Design review of a minibinder against an archaeal RNA pyrophosphohydrolase

A lone tryptophan sits in the helical part of this site on an archaeal RNA pyrophosphohydrolase, among small, hydrophobic and charged residues. A loop and a short stretch of strand complete the surface facing a 90-residue helical minibinder. Every structure here is computed, and every statement about binding comes from a prediction, not a measurement.

Target sequence: MKKDLKYRKGVFIVTFARTSNGVEYLLLKRKLHWTGWEFPKGGIEKGEDTEKAVKRELKEETGLTPIRVRSMYVRGKYDYPKVFKDRPGIKGMQWKLFMAEVKKTDKIKLDSREHVGFKWVDFKTAKELVKFKEKKDSLKAIQSHLRAWDFILIRK

Starting binder: MKEELKEVLKEMEEKGLDMFDVLYFVNALEWILPEYKKNPKEKKKLSKYVKKQKKKIFKAISEGNYYTKEQVEKIIKKLKKYLKELLKNS

Here is the predicted structure of the unmutated complex.
């Protein structure tokens, strides 16, 4: 029985906007279980393309439609501390990392069942606020990519 | 693109660099090198090393493993060497 446990498939969606003050990251404040800040994330539905899952989850959680989505080719998994009743047979999540660019001027409409607030922050603050090593590492990977991208664009 | 390569080389001289700084360097070089038209043998060698290091960094991040300071220093030293050879006859 327990040897048949599976990982739920999901996406991490490091969401950012370009502003006159530089790159800012969107963090959502969790409503339940533990308090804290996280970037958007969510499950992949059966048969769903991963990029579609990124767009669907971002829309559901924030009301935003990204102007650009990119896979970062980073993936991982983590185990839940226990098998939850509402997810029988699931021992954890297997995730793939994406970044999503949005316009900061677009209106955010949170899913109030999951999150109670949001904020836009710079990289330093995002890294400090987001919990867990794999999520901090995800932010660092996107920042490294964006730094290189900006280096090329600015020097044109 | 020569000036961009020189600036990347200058940034590699900074202290306290880590695996995510290496990721920045290999990303920047991957964007710059296709547009650099001189010294094709040296360019090919650097490009191959850049791609190899990017794959290894992604694997390390995925596995939750960080490079040691010594591993970072070795990679940066080799990146500098290849980049200097690429620029030497430009």
């Amino acid at each position: 029985m327990k040897k048949d446990l599976k990982y739920r498939k999901g996406v991490f969606i490091v969401t950012f906007a370009r502003t006159s003050n530089g790159v800012e990251y969107l963090l959502l404040k969790r409503k339940l279980h533990w308090t804290g800040w996280e970037f958007p994330k969510g499950g992949i539905e059966k048969g769903e393309d991963t990029e579609k899952a990124v767009k669907r989850e971002l829309k559901e959680e924030t009301g935003l439609t990204p102007i650009r989505v990119r896979s970062m080719y980073v993936r991982g998994k983590y185990d839940y501390p226990k098998v939850f009743k509402d997810r029988p047979g699931i021992k954890g999540m297997q995730w793939k990392l994406f970044m999503a660019e949005v316009k900061k001027t677009d209106k955010i409409k949170l899913d109030s069942r999951e999150h109670v607030g949001f904020k836009w922050v710079d990289f330093k603050t995002a890294k400090e606020l987001v919990k867990f090593k794999e999520k901090k590492d995800s932010l660092k990977a996107i920042q490294s990519h964006l730094r290189a991208w900006d280096f090329i664009l600015i020097r044109k | 693109m020569k000036e961009e390569l020189k600036e990347v080389l200058k940034e590699m001289e900074e202290k306290g660099l880590d695996m995510f700084d290496v990721l920045y360097f290999v990303n920047a070089l991957e964007w710059i090198l296709p547009e650099y038209k001189k010294n094709p043998k040296e360019k090919k060698k650097l490009s191959k090393y850049v791609k190899k290091q990017k794959k290894k960094i992604f694997k390390a991040i995925s596995e939750g493993n960080y490079y040691t300071k010594e591993q970072v220093e070795k990679i940066i030293k080799k990146l500098k060497k290849y980049l200097k050879e690429l620029l030497k006859n430009s």

At the start, the binder's second helix lies along the target from Asp137 to Ile152, and its first helix rests against target Phe151 and Arg155. The third helix meets target Tyr73, Val74 and Arg75, and the following loop reaches target Lys133 and Asp137. All substitutions are in the binder, and each variant is built on and compared with the template, the best design so far.

The first variant has proline in place of Glu4 and aspartate in place of Glu11, and the predicted change in binding is a large decrease. Glu4 packs against target Phe151 and Arg155, while Glu11 only grazes target Arg147. The variant cannot be placed reliably, so its contacts are unknown. Both new residues favor helices less than glutamate does, which may unsettle the first helix.

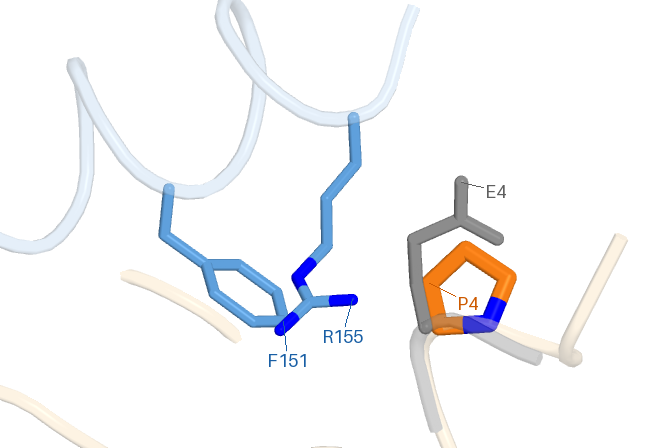
Proline in place of Glu4 near target Phe151 and Arg155, overlaid on the template's pose, with the old side chain gray, the new one orange and target residues blue. These views use one predicted model apiece and draw its polar contacts as dashes; the discussion ignores those that don't recur across predictions.

With tryptophan in place of Glu4 and leucine in place of Ser62, the target is predicted to be engaged far worse than by the template. No dependable pose emerges. Tryptophan removes an acid beside target Arg155, and leucine lacks the hydroxyl with which Ser62 hydrogen-bonds to the backbone of target Arg75. Either could be responsible.

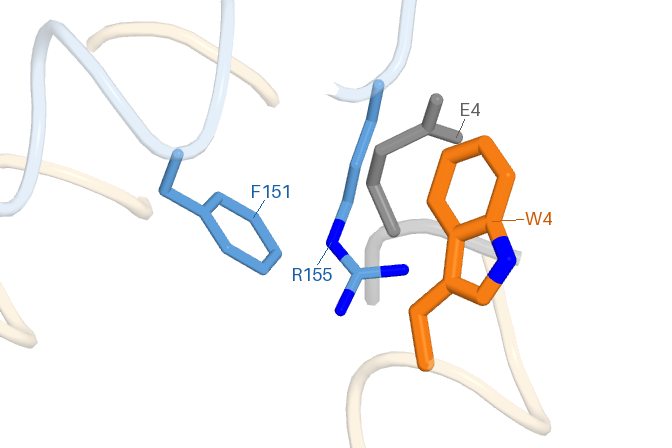
Tryptophan in place of Glu4 near target Phe151 and Arg155, overlaid on the template's pose.

The binder carrying tyrosine in place of Asn27 and methionine in place of Trp31 shows a large gain in predicted affinity. Asn27 only skims the target, whereas Tyr27 packs against target Ser144 and His145. Trp31 rests on target Ile152 alone, but Met31 also reaches target Ala148 and Trp149, and binder Tyr24 now meets target Ser144. A broad ring beside a flexible hydrophobic chain probably fits this helical face more closely, though their shares cannot be separated. Both enter the template.

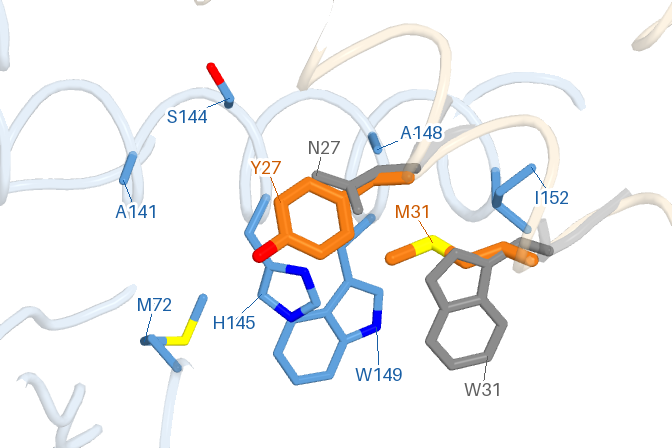
Tyrosine in place of Asn27 and methionine in place of Trp31, with target Ser144, His145, Ala148, Trp149 and Ile152.

With glutamate in place of Phe20 and tryptophan in place of Phe58, the modelled complex is far less stable and has no trustworthy pose. Phe20 lies across target Asp137, Lys140 and Ala141, and its backbone hydrogen-bonds to target Ser144. Glutamate would trade that ring for a charge near another acid, while tryptophan may crowd target Tyr73 and Val74, where Phe58 sits.

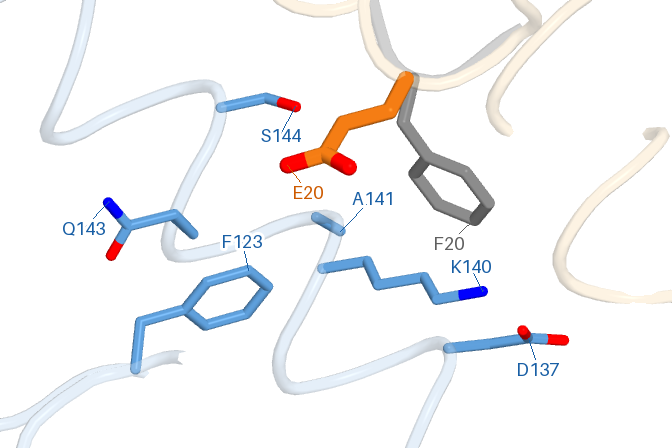
Glutamate in place of Phe20 near target Asp137, Lys140, Ala141 and Ser144, overlaid on the template's pose.

In the variant with tyrosine in place of both Glu11 and Phe58, the binder's predicted hold is essentially unchanged. Tyr11 packs against target Phe151, which Glu11 merely brushes. Tyr58 keeps the contacts with target Tyr73 and Val74 and adds a hydrogen bond to the backbone of target Met72. These additions bring no evident benefit, and the template stays.

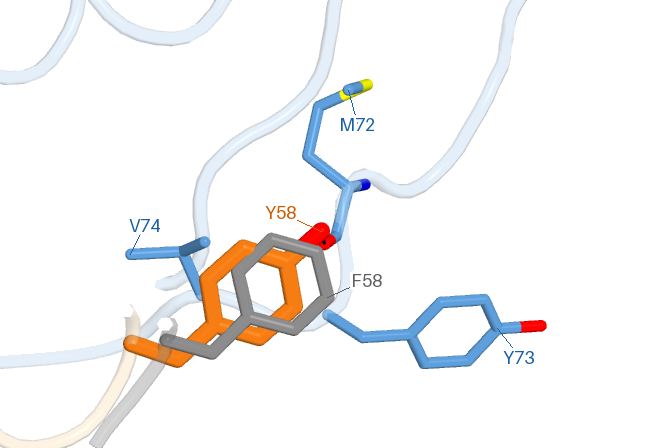
Tyrosine in place of Phe58, with target Met72, Tyr73 and Val74.

For glutamine in place of Glu11 and lysine in place of Pro40, the predicted change in binding is an increase. The contacts do not explain it. Gln11 grazes target Arg147 and Phe151 just as glutamate does, neither residue at position 40 touches the target consistently, and binder Glu7 loses a salt bridge to target Arg155. Removing a proline may help the third helix, but that is conjecture. Both substitutions are carried forward.

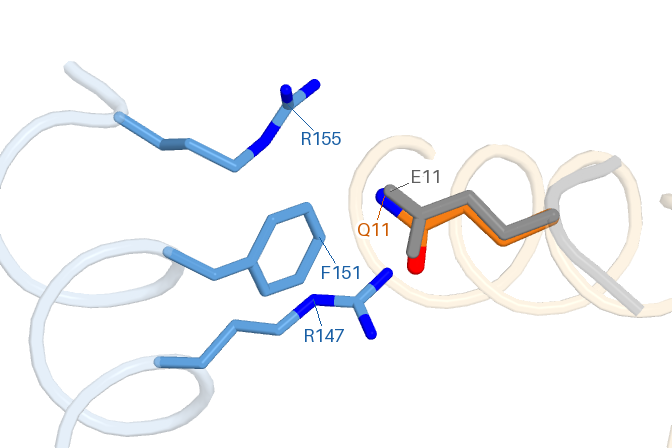
Glutamine in place of Glu11, with target Arg147, Phe151 and Arg155.

With leucine in place of Phe58, the target is predicted to be engaged better than by the template. Leucine gives up the ring's contact with target Tyr73 but still packs on target Val74. This lone substitution shows that the ring is dispensable in the model, perhaps because a compact hydrophobic group sits more easily against the valine. Leu58 joins the template.

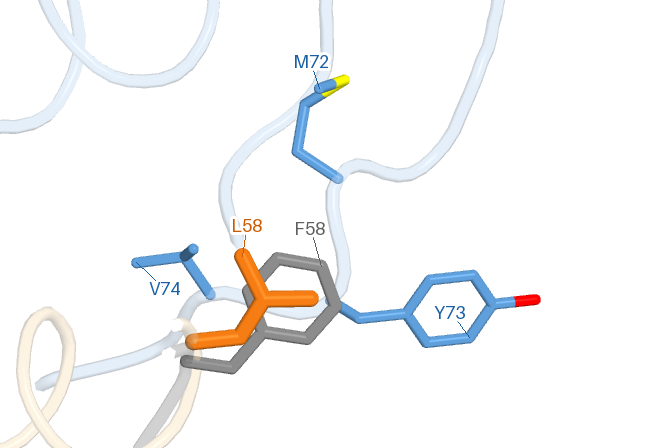
Leucine in place of Phe58, with target Met72, Tyr73 and Val74.

The binder carrying arginine in place of Phe20 and isoleucine in place of Met31 shows a large loss of predicted affinity. Its position on the target is uncertain. Arginine would put a positive charge where the ring covers target Lys140 and Ala141. Isoleucine is hydrophobic but shorter than Met31, which in the current template spans target His145, Ala148, Trp149 and Ile152.

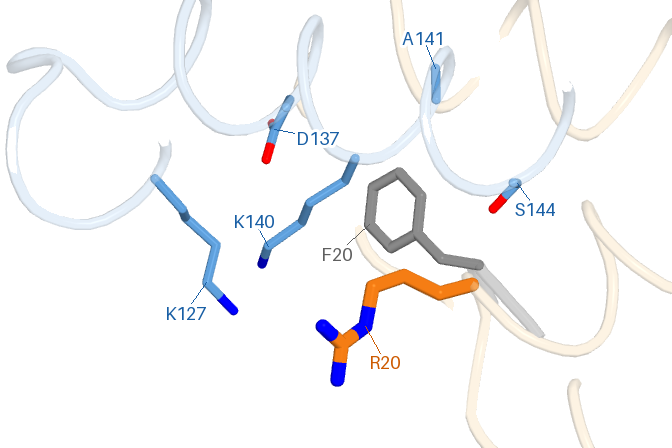
Arginine in place of Phe20 near target Asp137, Lys140, Ala141 and Ser144, overlaid on the template's pose.

With tyrosine in place of Phe20 and arginine in place of Ile61, the complex is predicted to be far less stable. Tyr20 retains most of the ring's contacts and hydrogen-bonds to target Asp137. Arg61 abandons isoleucine's packing on target Val74 and forms a salt bridge to Asp137, close to the like charge of target Lys133. Binder Gly64 and Tyr66 lose their contacts with Lys133, and Tyr66 loses its hydrogen bond to Asp137. The new polar pairings appear to displace those of the loop.

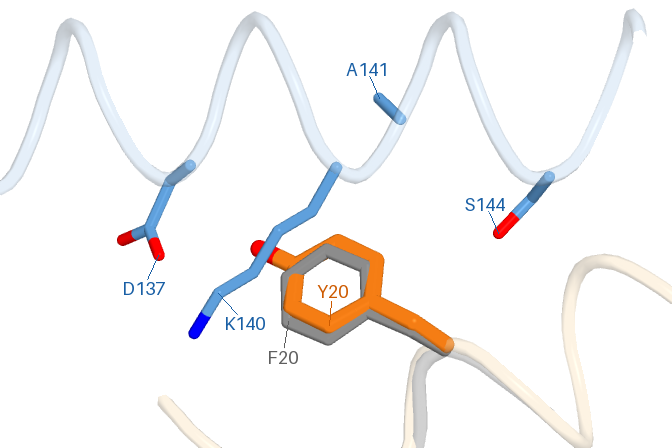
Tyrosine in place of Phe20, with target Asp137, Lys140, Ala141 and Ser144.

In the variant with phenylalanine in place of Tyr24 and aspartate in place of Leu58, the computed hold is much weaker. Phe24 keeps target Arg147 and Ala148 but loses Ser144, and Asp58 makes no lasting contact where leucine meets target Val74. Binder Met31 also slips off target His145, although Gln11 gains a hydrogen bond to target Arg147. A short acid seems ill suited to valine, but the missing hydroxyl may matter too.

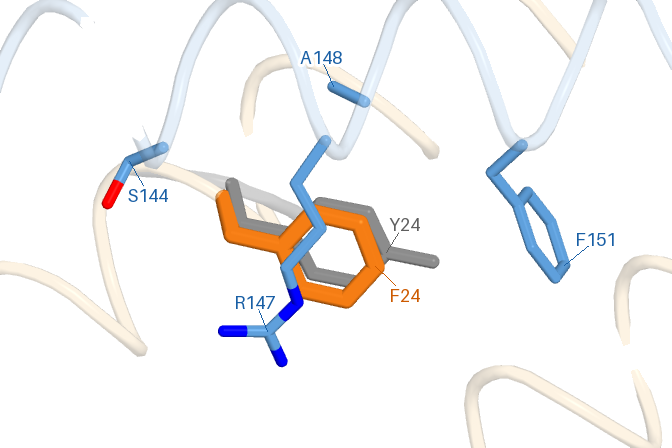
Phenylalanine in place of Tyr24, with target Ser144, Arg147, Ala148 and Phe151.

For phenylalanine in place of Met31 and glutamate in place of Lys78, the prediction is no appreciable change in binding. Phe31 covers target His145, Ala148, Trp149 and Ile152 just as methionine does, suggesting that this patch accepts different hydrophobic shapes. Position 78 stays off the interface, and binder Glu35 gains a salt bridge to target Lys156. Neither substitution is kept.

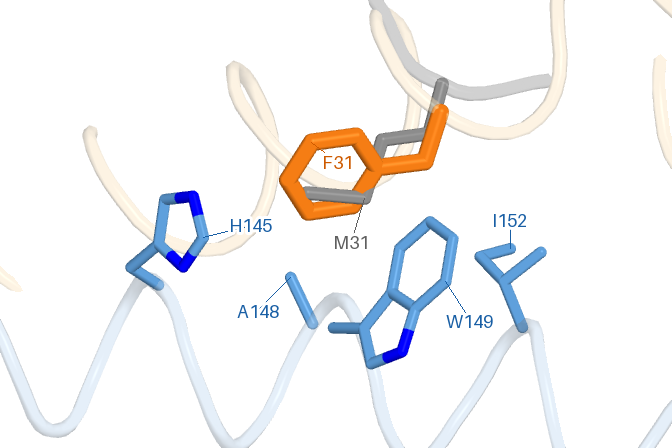
Phenylalanine in place of Met31, with target His145, Ala148, Trp149 and Ile152.

With glutamine in place of Met19, the target is predicted to be engaged about as well as by the template. Although next to Phe20 in sequence, neither side chain makes sustained contact with the target, which probably explains the indifference. Met19 remains.

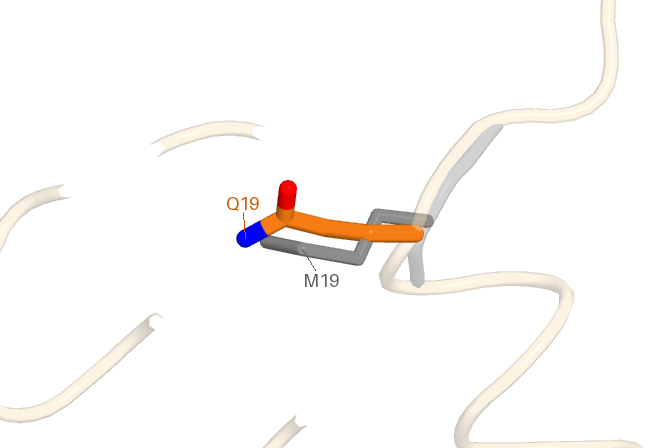
Glutamine in place of Met19, with no target residue near enough to draw.

The binder carrying isoleucine in place of Met31 and glutamine in place of Tyr66 shows little change in predicted affinity and is not adopted. Ile31 loses target His145 but keeps Ala148, Trp149 and Ile152. Gln66 only brushes target Lys133 and Asp137, without tyrosine's hydrogen bond, while binder Glu4 gains a salt bridge to target Arg155. Since isoleucine is tolerated here, Arg20 is the likelier cause of the loss when those two are paired.

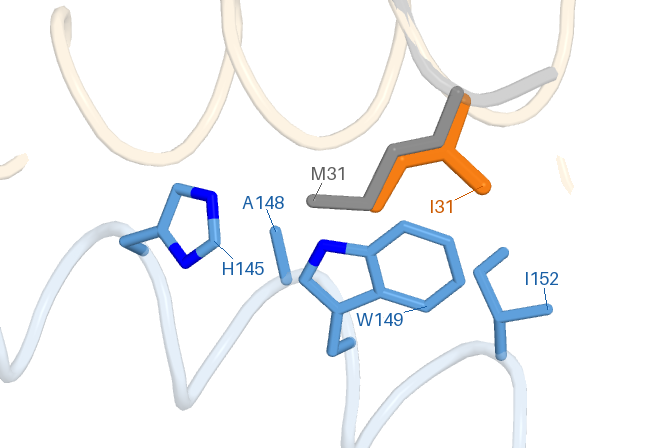
Isoleucine in place of Met31, with target His145, Ala148, Trp149 and Ile152.

With asparagine in place of Glu35 and alanine in place of Ser62, the modelled complex is less stable. Position 35 has no regular target contact in either design. Alanine cannot make serine's hydrogen bond to the backbone of target Arg75 and only skims that region, and binder Ile61 comes away from target Val74. The hydroxyl plausibly pins the end of the third helix, though the substitution is not tested alone.

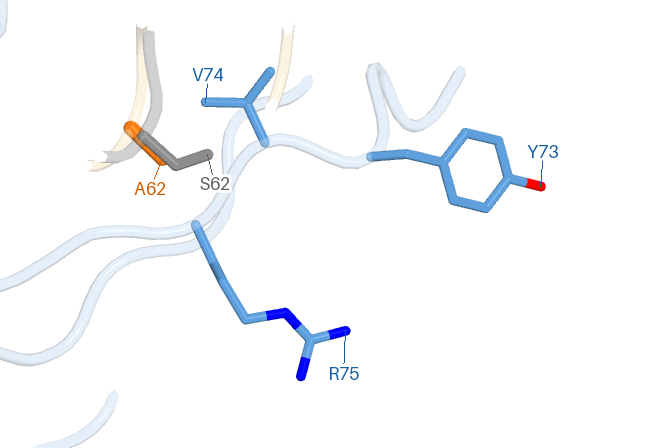
Alanine in place of Ser62, with target Tyr73, Val74 and Arg75.

In the variant with serine in place of Phe20 and glutamate in place of Gly64, the predicted hold is far weaker. The binder takes a different pose: Ser20 contacts target Arg18 and Trp149, and Glu64 grazes target Phe151 and Arg155, without glycine's backbone hydrogen bond to target Lys133. Losing the ring, the loop's flexibility or both may undo the original arrangement.

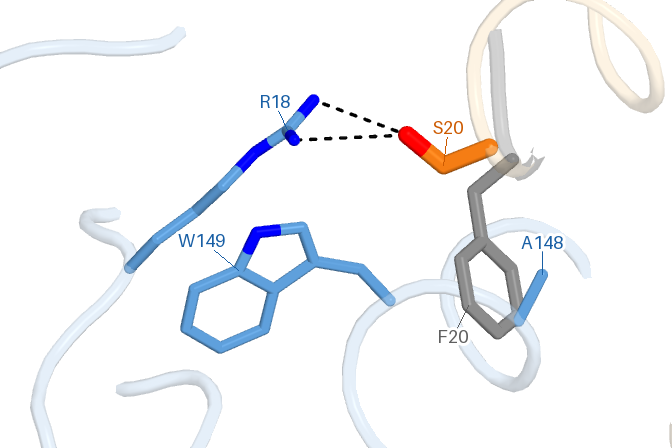
Serine in place of Phe20 near target Arg18, Ala148 and Trp149, with the template overlaid on the new pose.

For isoleucine in place of Phe20 and alanine in place of Leu58, the computed change in binding is a large decrease. No convincing pose results. Both side chains stay nonpolar but shrink, which probably leaves gaps over target Lys140 and Ala141 and beside target Val74.

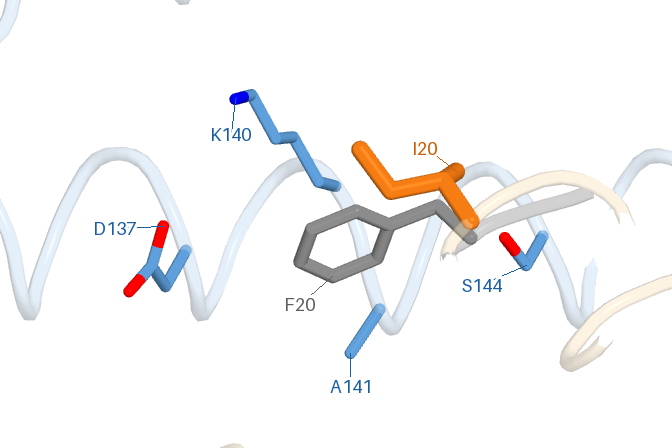
Isoleucine in place of Phe20 near target Asp137, Lys140, Ala141 and Ser144, overlaid on the template's pose.

With glutamate in place of Tyr24 and arginine in place of Ser62, the target is predicted to be engaged far worse than by the template. The model cannot settle on a placement. Glutamate would surrender the ring's packing on target Ser144, Arg147 and Ala148, and arginine would put a long side chain where a small hydroxyl meets the target backbone.

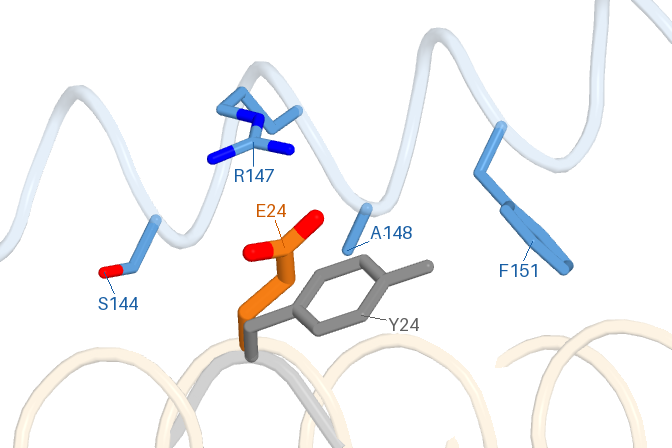
Glutamate in place of Tyr24 near target Ser144, Arg147, Ala148 and Phe151, overlaid on the template's pose.

The binder carrying isoleucine in place of Glu7 and histidine in place of Tyr66 shows about the same predicted affinity as the template. Ile7 keeps target Phe151 and adds Arg155. His66 reproduces tyrosine's packing on target Lys133 and Asp137 and its hydrogen bond to Asp137. Both positions appear accommodating, and the template stands.

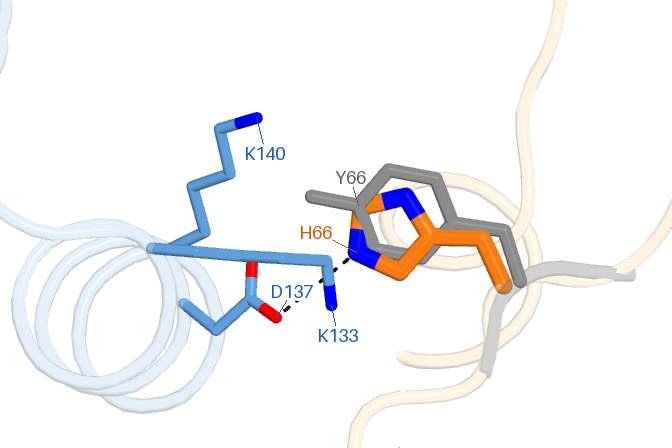
Histidine in place of Tyr66, with target Lys133, Asp137 and Lys140.

The best design overall combines Gln11, Tyr27, Met31, Lys40 and Leu58. It is predicted to bind far better than the starting design, with a confidently modelled interface.

Final binder: MKEELKEVLKQMEEKGLDMFDVLYFVYALEMILPEYKKNKKEKKKLSKYVKKQKKKILKAISEGNYYTKEQVEKIIKKLKKYLKELLKNS

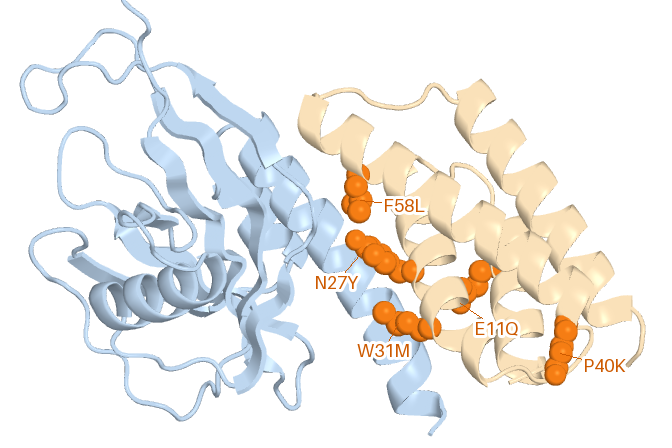
The final complex, with the target pale blue, the binder pale orange and side chains that differ from the start as orange spheres.

The predictions favor a second helix that lays aromatic and hydrophobic side chains along the target's helical face. Binder Phe20 covers target Asp137, Lys140 and Ala141, and every variant replacing it fares far worse, though always with a second substitution. Binder Tyr24 and Tyr27 pack around target Ser144, supported by Leu23 and by a salt bridge from Asp21 to target Arg147. Position 31 suits methionine, phenylalanine or isoleucine against target Ala148, Trp149 and Ile152.

At the edges, they favor binder Leu58 and Ile61 on target Val74, Ser62 bonded to the backbone of target Arg75, and Gly64 beside target Lys133. Binder Glu4 and Val8 are best left against target Phe151, while positions 7, 11, 19 and 66 allow some latitude. On the evidence of paired substitutions, the changes to avoid are proline or tryptophan at 4, charge at 20, 24, 58 or 61, and loss of the small hydroxyl at 62. Added hydrogen bonds and salt bridges do not reliably improve predicted binding, especially when they cost existing packing.